# Nanobody substitutions against a Bacillaceae site-specific integrase

The target was a site-specific integrase from Bacillaceae, possibly a single domain of it. Its binding site comprised helical residues and adjoining loops near the N-terminus, together with a later stretch running from a strand into a helix. All structures and changes in binding described here came from computation, and none was measured.

Target sequence: MRNATRLPISFSIAIFTGMRQGEILGLRWKDIDFENNRIFIRQTLSERGELKYGAKNKTSIRTIHIPKILVEELRTHRKFVKYEKEKAGDKYTDLDLLLLSKYGKPLVSRSR

Starting nanobody (VHH) sequence: EVQLVESGGGLVQAGGSLRLSCVASGITGGLIAMAWYRQPPGNERDWVATIYRDIIQYADSVKGRFTVSRDNAKNTLYLQMNSLEPEDTATYYCWDAQRGIWGQGTLVTVSS

Structure prediction before any mutation:
């Protein structure tokens, strides 16, 4: 299962949580409760690439339970992000995001 | 244009069985990344089962009792629910993670 059928992490999050794209793109490591297998949905990434917190952006603040398989995928992804941060050095902007473009910046999905 | 329509819900006695269907219309490219969710009265939606290509996963609470399957010729996702318990009472939703679309739900009520 590991190398032959691996999902992109954004797809895995979507399928196991039902989260909207903006919620996934705005998700931070502090929003994940690894101890209790939960995600706190508190922040979104707008279509313009702006991070918006809480009710100010009409995002419903909520907590969702996530399955252990997603928790383990998130742990693996965190190691990848840590490696990318170390490799980028001073170029890296640490916004605490799970889904990143170059040098730690938000991964902006083009509207189509 | 793309729609998911669940059916097959109803009232059933504990220990009974139901088969839910989720018919996708207006799509091309098949049902690649699909999931079942349920929302008990007054609660949040909970993940039930996922089918992604050949990978099938179940929530612990339904393992051994529920079976997900797919008929690509009919663009239909199924959930066979056996040994139903009152705690299975919920509105069941089909989720297409690739397209970001929810169905409208089908109510399952399990009486004791």
């Amino acid at each position: 299962m590991r190398n032959a059928t691996r999902l992109p992490i954004s797809f895995s999050i979507a399928i196991f949580t039902g989260m909207r794209q903006g919620e996934i793109l705005g998700l931070r490591w502090k929003d994940i409760d690894f101890e209790n297998n939960r995600i706190f949905i508190r922040q979104t990434l707008s279509e313009r690439g702006e991070l918006k917190y809480g009710a100010k952006n009409k995002t419903s603040i909520r907590t969702i339970h996530i399955p252990k398989i997603l928790v383990e995928e998130l742990r693996t992804h965190r190691k990848f992000v840590k490696y990318e941060k170390e490799k980028a050095g001073d170029k890296y902007t640490d916004l605490d995001l799970l889904l990143l473009s170059k040098y730690g910046k938000p991964l902006v999905s083009r509207s189509r | 244009e793309v729609q998911l329509v669940e059916s097959g819900g109803g009232l059933v006695q504990a220990g009974g069985s139901l088969r839910l269907s989720c018919v996708a219309s207006g799509i091309t490219g098949g049902l690649i990344a699909m999931a079942w969710y349920r929302q008990p009265p007054g609660n949040e939606r909970d993940w039930v089962a996922t089918i992604y290509r050949d990978i099938i996963q179940y929530a612990d609470s339904v393992k051994g009792r529920f079976t997900v399957s797919r008929d690509n010729a009919k663009n239909t996702l199924y959930l066979q629910m056996n040994s139903l318990e009152p705690e299975d009472t919920a509105t069941y939703y089909c989720w297409d993670a690739q397209r970001g679309i929810w169905g409208q739900g089908t109510l399952v009520t399990v009486s004791s």

Residues were numbered sequentially along each chain, without an antibody numbering scheme, and all substitutions were in the nanobody. In the starting model, its framework Tyr37 hydrogen-bonded to the target backbone from Ile15 to Gly18, and its CDR3 Trp95 to that of Ala14. Framework Trp47 lay against target Phe16 and Pro67, and framework Trp102 against Gly18. Each candidate was made from, and compared with, the best design so far.

## Met34Lys and Tyr52Pro

Met34Lys in CDR1 and Tyr52Pro in CDR2 were together predicted to diminish binding greatly. Met34 had made no lasting target contact, whereas Tyr52 had rested on target Leu7. The candidate could not be placed reliably, but losing that ring or burying a charge within the nanobody may have contributed.

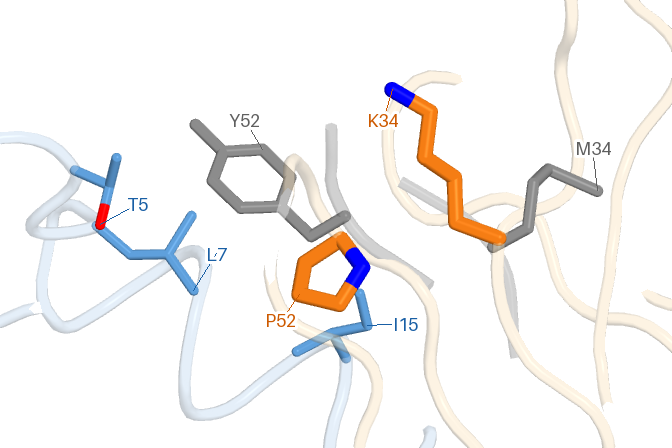
Tyr52Pro and Met34Lys overlaid on the earlier pose near target Thr5, Leu7 and Ile15, with old side chains gray, new ones orange and target residues blue. Dashes in these pictures mark polar contacts in a single prediction; the text counts only contacts that most of the models share.

## Ile55Thr and Trp95Val

For Ile55Thr in CDR2 with Trp95Val in CDR3, predicted binding fell sharply. Ile55 had touched target Thr5, and Trp95 had covered Gly18 while bonding to Ala14. No dependable pose emerged. Valine lacks the indole's breadth and hydrogen-bond donor, a plausible cause, although Thr55 could have shared responsibility.

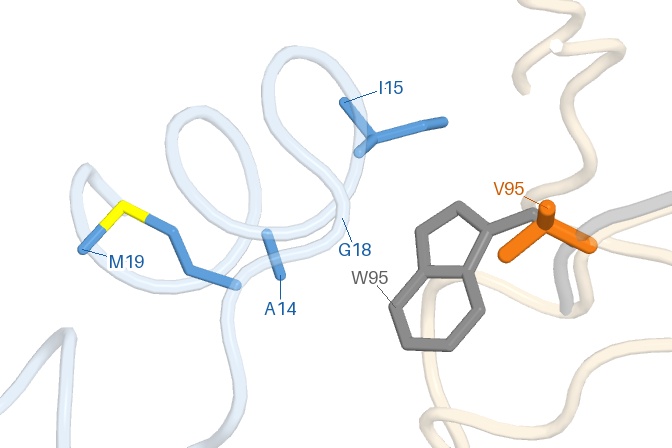
Trp95Val overlaid on the earlier pose beside target Ala14, Ile15 and Gly18.

## Ala35Trp and Tyr52Arg

Combining Ala35Trp in CDR1 with Tyr52Arg was predicted to diminish binding severely. Ala35 had only grazed target Ile15, and the new arrangement was uncertain. Tryptophan may have been too large there, or arginine's charge ill suited to target Leu7.

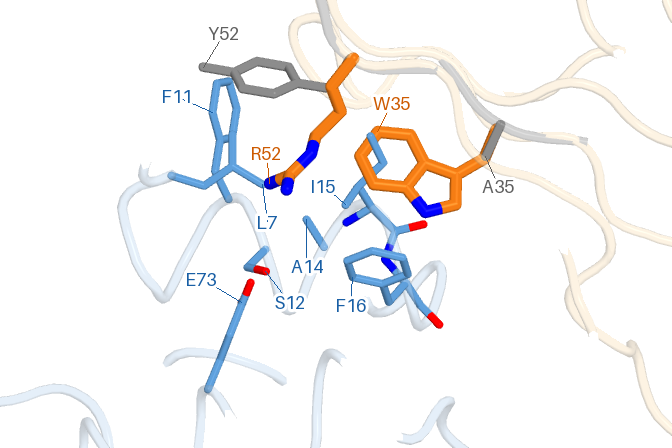
Tyr52Arg and Ala35Trp overlaid on the earlier pose near target Leu7, Phe11, Ile15 and Phe16.

## Tyr52Phe and Gly100Phe

Tyr52Phe, paired with Gly100Phe in CDR3, was predicted to boost binding. Phe52 kept the contact with target Leu7 and added Ile15. Where glycine had made no steady contact, Phe100 met target Ala14, Arg20, Gln21 and Ile24. Either ring could have helped by burying more nonpolar surface, and both were carried forward.

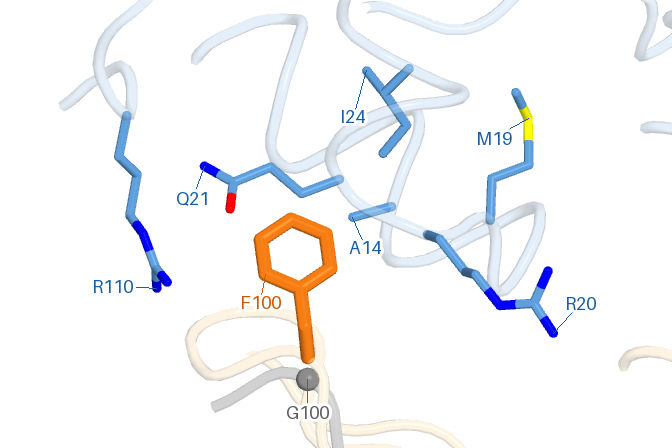
Gly100Phe beside target Ala14, Arg20, Gln21 and Ile24.

## Gln57Arg and Ala97Val

With Gln57Arg in CDR2 and Ala97Val in CDR3, the prediction was for much weaker binding. Gln57 had lain against target Phe16 and Ile69, and Ala97 against Ala14 and Ile15. The candidate had no trustworthy pose. A charge beside hydrophobic residues, or a branched side chain crowding the helix, might have been responsible.

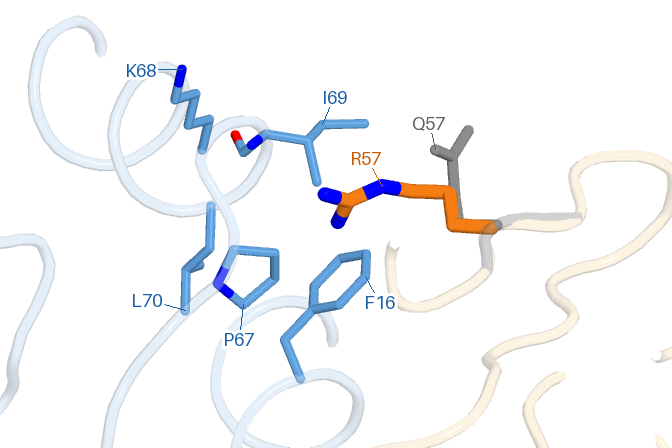
Gln57Arg overlaid on the earlier pose near target Phe16, Lys68 and Ile69.

## Gln98Ile

Gln98Ile in CDR3 left predicted binding essentially unchanged. Both side chains packed against target Phe11, while the nanobody's Phe52 lost touch with Ile15. Greater hydrophobicity at position 98 apparently offered no net advantage, and Gln98 stayed.

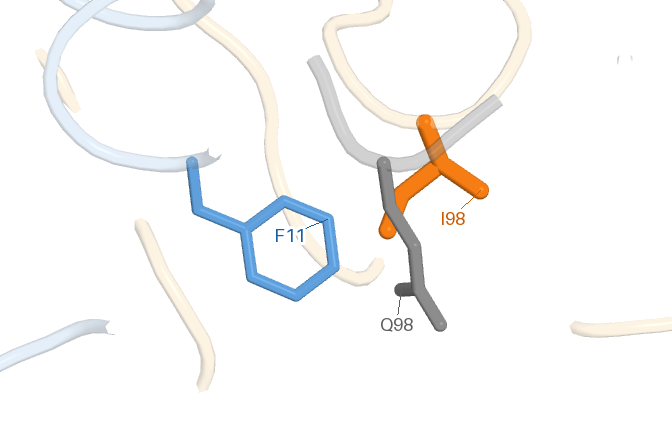
Gln98Ile next to target Phe11.

## Phe52Trp and Arg53Glu

The CDR2 substitutions Phe52Trp and Arg53Glu were predicted to diminish binding. Trp52 retained target Leu7 but lost Ile15, as did the nanobody's Ala33. Neither residue at position 53 engaged the target steadily. The larger ring may have fitted less well, although an effect of the charge reversal could not be excluded.

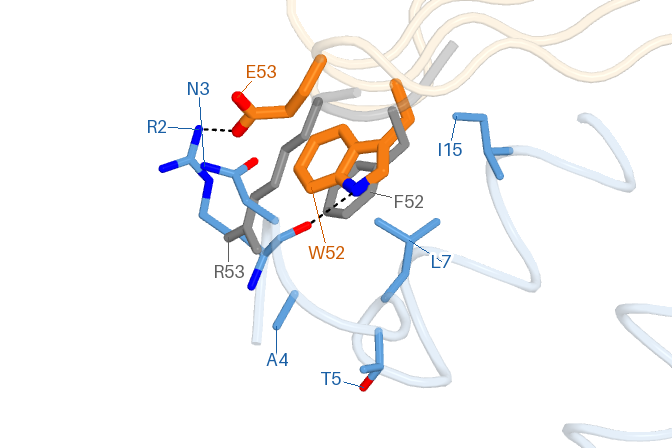
Phe52Trp and Arg53Glu near target Arg2, Thr5, Leu7 and Ile15.

## Gln57Ile and Arg99Lys

Gln57Ile with Arg99Lys in CDR3 made no appreciable difference to predicted binding. Ile57 kept target Phe16 but lost Ile69, and position 99 remained without a steady partner. The Ile69 contact thus seemed dispensable here. Neither substitution was kept.

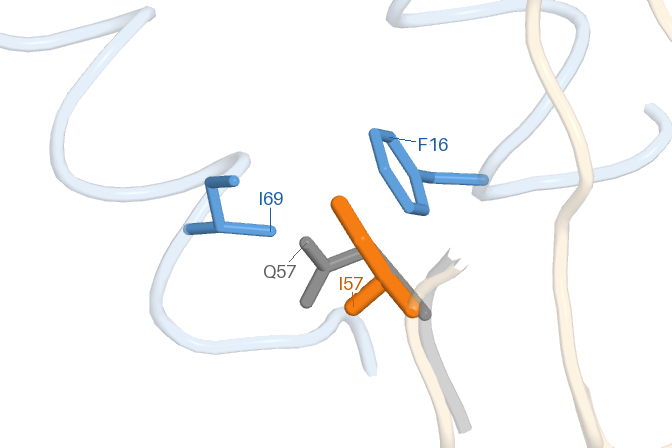
Gln57Ile beside target Phe16 and Ile69.

## Ala97Leu and Gln98Glu

When Ala97Leu accompanied Gln98Glu, predicted binding dropped steeply. The original residues had contacted target Ala14, Ile15 and Phe11, but their replacements could not be confidently positioned. Both enlargements of Ala97 had now fared badly, suggesting limited room, though neither was tested alone. A negative charge beside target Phe11 may also have been costly.

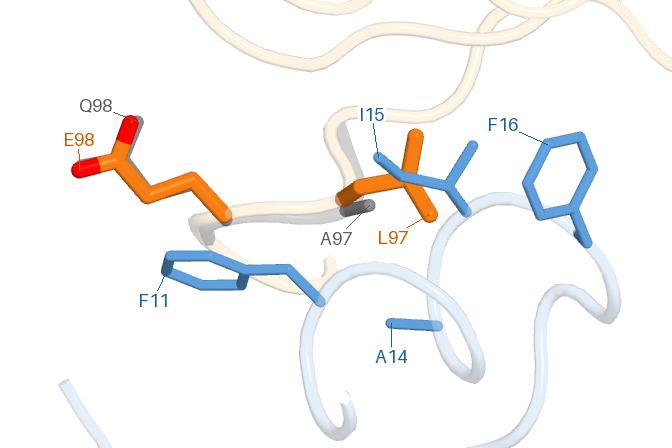
Ala97Leu and Gln98Glu overlaid on the earlier pose near target Phe11, Ala14 and Ile15.

## Ala33Ser

Ala33Ser in CDR1 was predicted to diminish binding. Serine still touched target Ile15, but the nanobody's Gln98 lost its contact with Phe11. A hydroxyl was probably less suitable than alanine's plain methyl group against this hydrophobic surface.

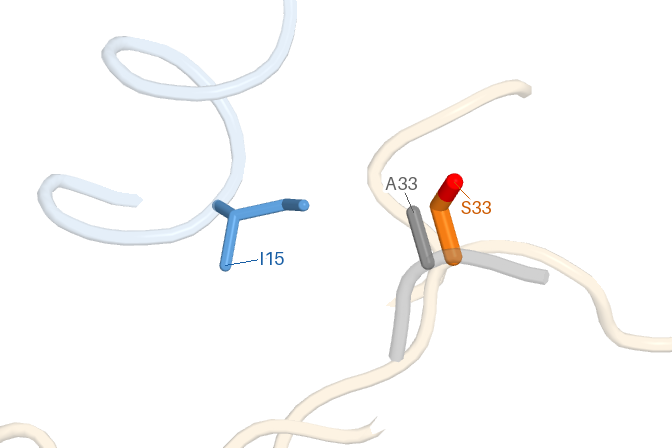
Ala33Ser against target Ile15.

## Thr50Val and Phe100Tyr

Thr50Val in CDR2 together with Phe100Tyr gave a predicted boost in binding. Valine, with a methyl in place of threonine's hydroxyl, reached target Phe16 as well as Ile15. Tyr100 kept phenylalanine's partners. Elsewhere, the nanobody's Phe52 gained target Phe11, while it and Ala33 lost Ile15. This candidate became the best design so far.

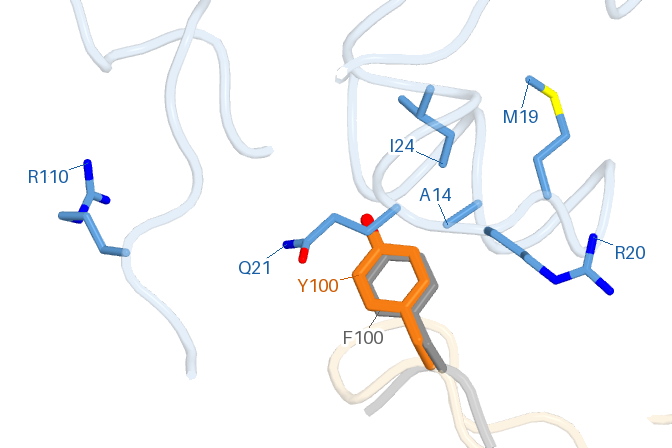
Phe100Tyr beside target Ala14, Arg20, Gln21 and Ile24.

## Tyr100Phe

The reversion Tyr100Phe was predicted to leave binding about the same. Either ring contacted target Ala14, Arg20, Gln21 and Ile24, although the nanobody's Trp95 lost a contact with Ile15. The hydroxyl therefore seemed unimportant, pointing to Val50 as the likelier source of the preceding gain. Tyr100 was retained.

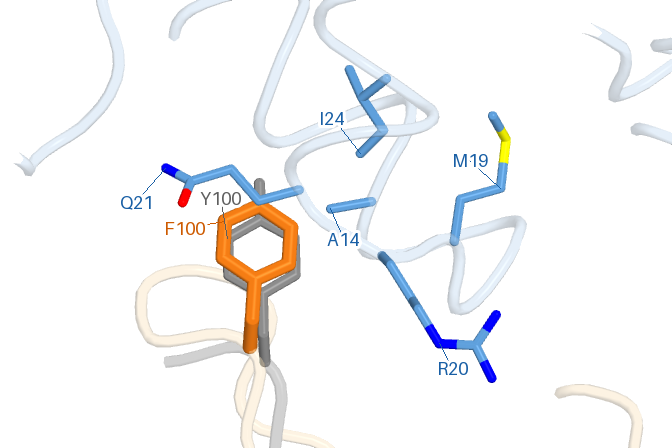
Tyr100Phe near target Ala14, Arg20, Gln21 and Ile24.

## Arg53Lys and Tyr100Arg

Arg53Lys and Tyr100Arg were jointly predicted to diminish binding substantially. Position 53 again had no steady contact. Arg100 kept only target Ala14, giving up Arg20, Gln21 and Ile24, and the nanobody's Trp47 lost Phe16. Replacing a ring with a positive charge near target Arg20 was the more plausible cause, though it was not isolated.

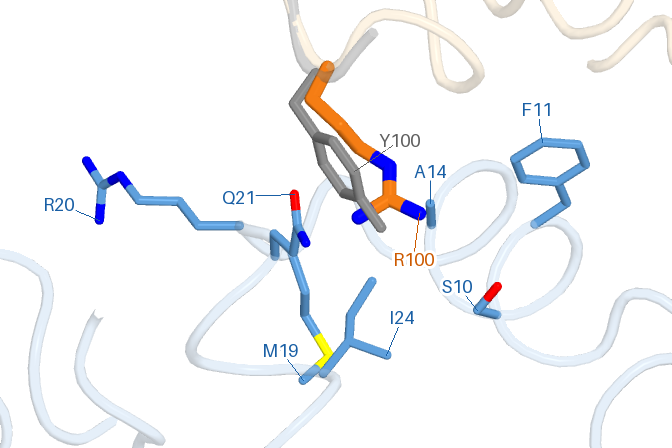
Tyr100Arg near target Ala14, Arg20, Gln21 and Ile24.

## Val50Ser

Val50Ser on its own was predicted to boost binding, and it was carried forward. Serine merely brushed target Ile15 and Phe16, against which valine had packed. The nanobody's Ala33 gained Phe11 and Ile15, while Trp95 lost Ile15 and Tyr100 lost Ala14 and Ile24. These mixed changes did not clearly explain the gain, though a smaller side chain may have let CDR1 settle closer.

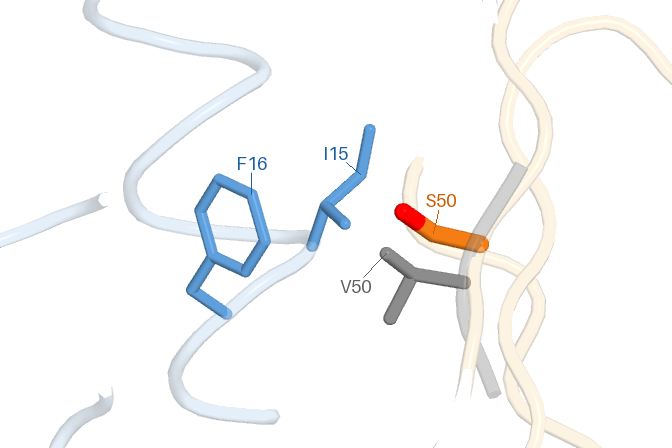
Val50Ser beside target Ile15 and Phe16.

## Ser50Gly and Ile55Pro

Ser50Gly combined with Ile55Pro lowered predicted binding. Glycine only skimmed target Ile15, and proline lost the contacts Ile55 had by then made with Arg6 and Leu7. The nanobody's Phe52 also left Leu7. Gains by its Gln57 on target Phe16 and its Tyr100 on Ile24 apparently did not compensate. Either substitution could have unsettled CDR2.

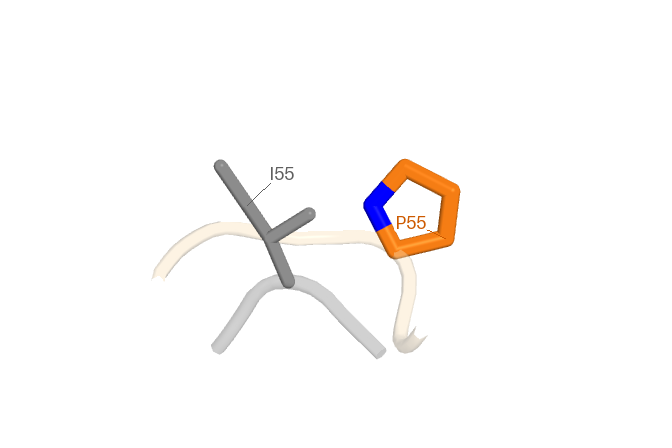
Ile55Pro with the old binder overlaid on the new pose, and no target residue close enough to be drawn.

## Phe52Tyr

Restoring tyrosine through Phe52Tyr was predicted to diminish binding. Phenylalanine had touched target Leu7, Pro8, Phe11 and Ile15, whereas tyrosine kept only Leu7 and Ile15. The nanobody's Ile55 lost Leu7, although Tyr100 regained Ala14. This single substitution suggested that the hydrophobic patch accommodated a hydroxyl poorly.

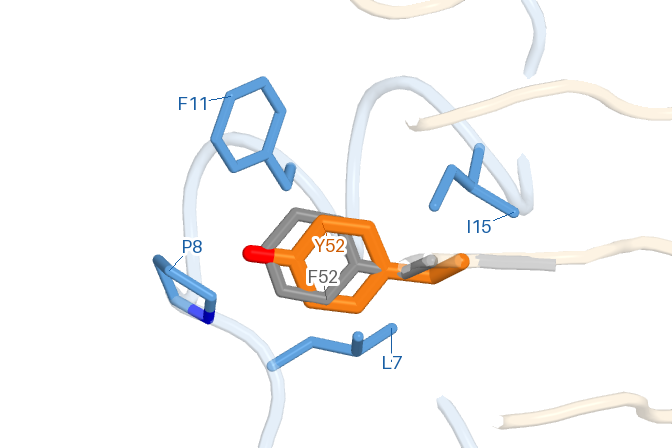
Phe52Tyr among target Leu7, Pro8, Phe11 and Ile15.

## Phe52Tyr and Tyr100Trp

Phe52Tyr together with Tyr100Trp was predicted to diminish binding drastically. Tyr100 had rested on target Arg20 and Gln21, but no credible pose was found for this candidate. Because Phe52Tyr alone had cost less, tryptophan probably added to the loss, perhaps through its bulk.

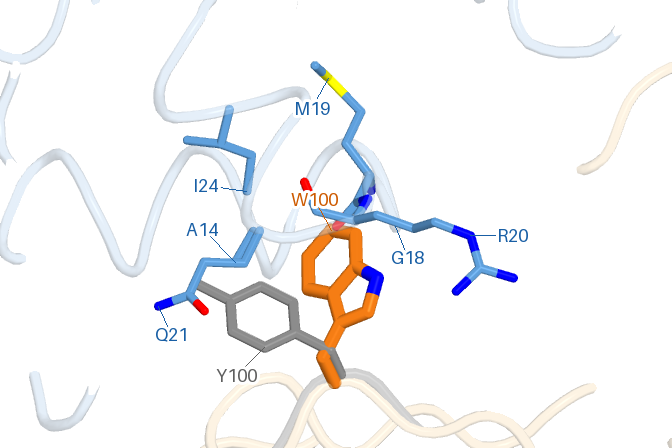
Tyr100Trp overlaid on the earlier pose near target Ala14, Arg20, Gln21 and Ile24.

## Final design and the target's preferences

The best design overall was the Val50Ser candidate, which differed from the start by Thr50Ser, Tyr52Phe and Gly100Tyr. Its modelled interface was confident, and its predicted binding was far stronger than that of the starting nanobody.

Final sequence: EVQLVESGGGLVQAGGSLRLSCVASGITGGLIAMAWYRQPPGNERDWVASIFRDIIQYADSVKGRFTVSRDNAKNTLYLQMNSLEPEDTATYYCWDAQRYIWGQGTLVTVSS

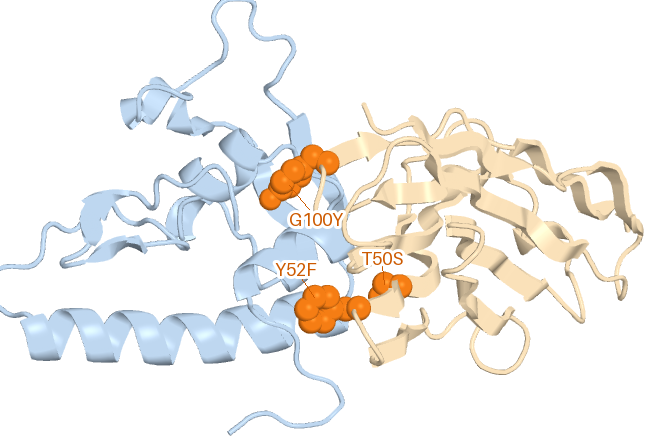
The final complex, with the target pale blue, the binder pale orange and side chains that differ from the start as orange spheres.

The predictions favored nonpolar cover for the target patch of Leu7, Pro8, Phe11 and Ile15, supplied by the nanobody's Phe52 and Ala33, with Ile55 alongside on Arg6 and Leu7. They also favored tyrosine or phenylalanine at nanobody position 100, against target Arg20 and Gln21. At position 50, serine did best and valine appeared preferable to threonine, so no simple polarity rule applied. Positions 57 and 98 tolerated isoleucine without benefit.

The final interface retained the backbone hydrogen bonds from the nanobody's Tyr37 and Trp95, along with packing by Trp47, Ala97 and Trp102. Of these, Tyr37, Trp47 and Trp102 were never varied.

The predictions argued most directly against a hydroxyl at nanobody position 33 or 52. Less certainly, because the substitutions came in pairs, they disfavored enlarging Ala35 or Ala97, shrinking Trp95, placing proline at 52 or 55 or tryptophan at 52 or 100, and introducing charge at 34, 52, 57, 98 or 100.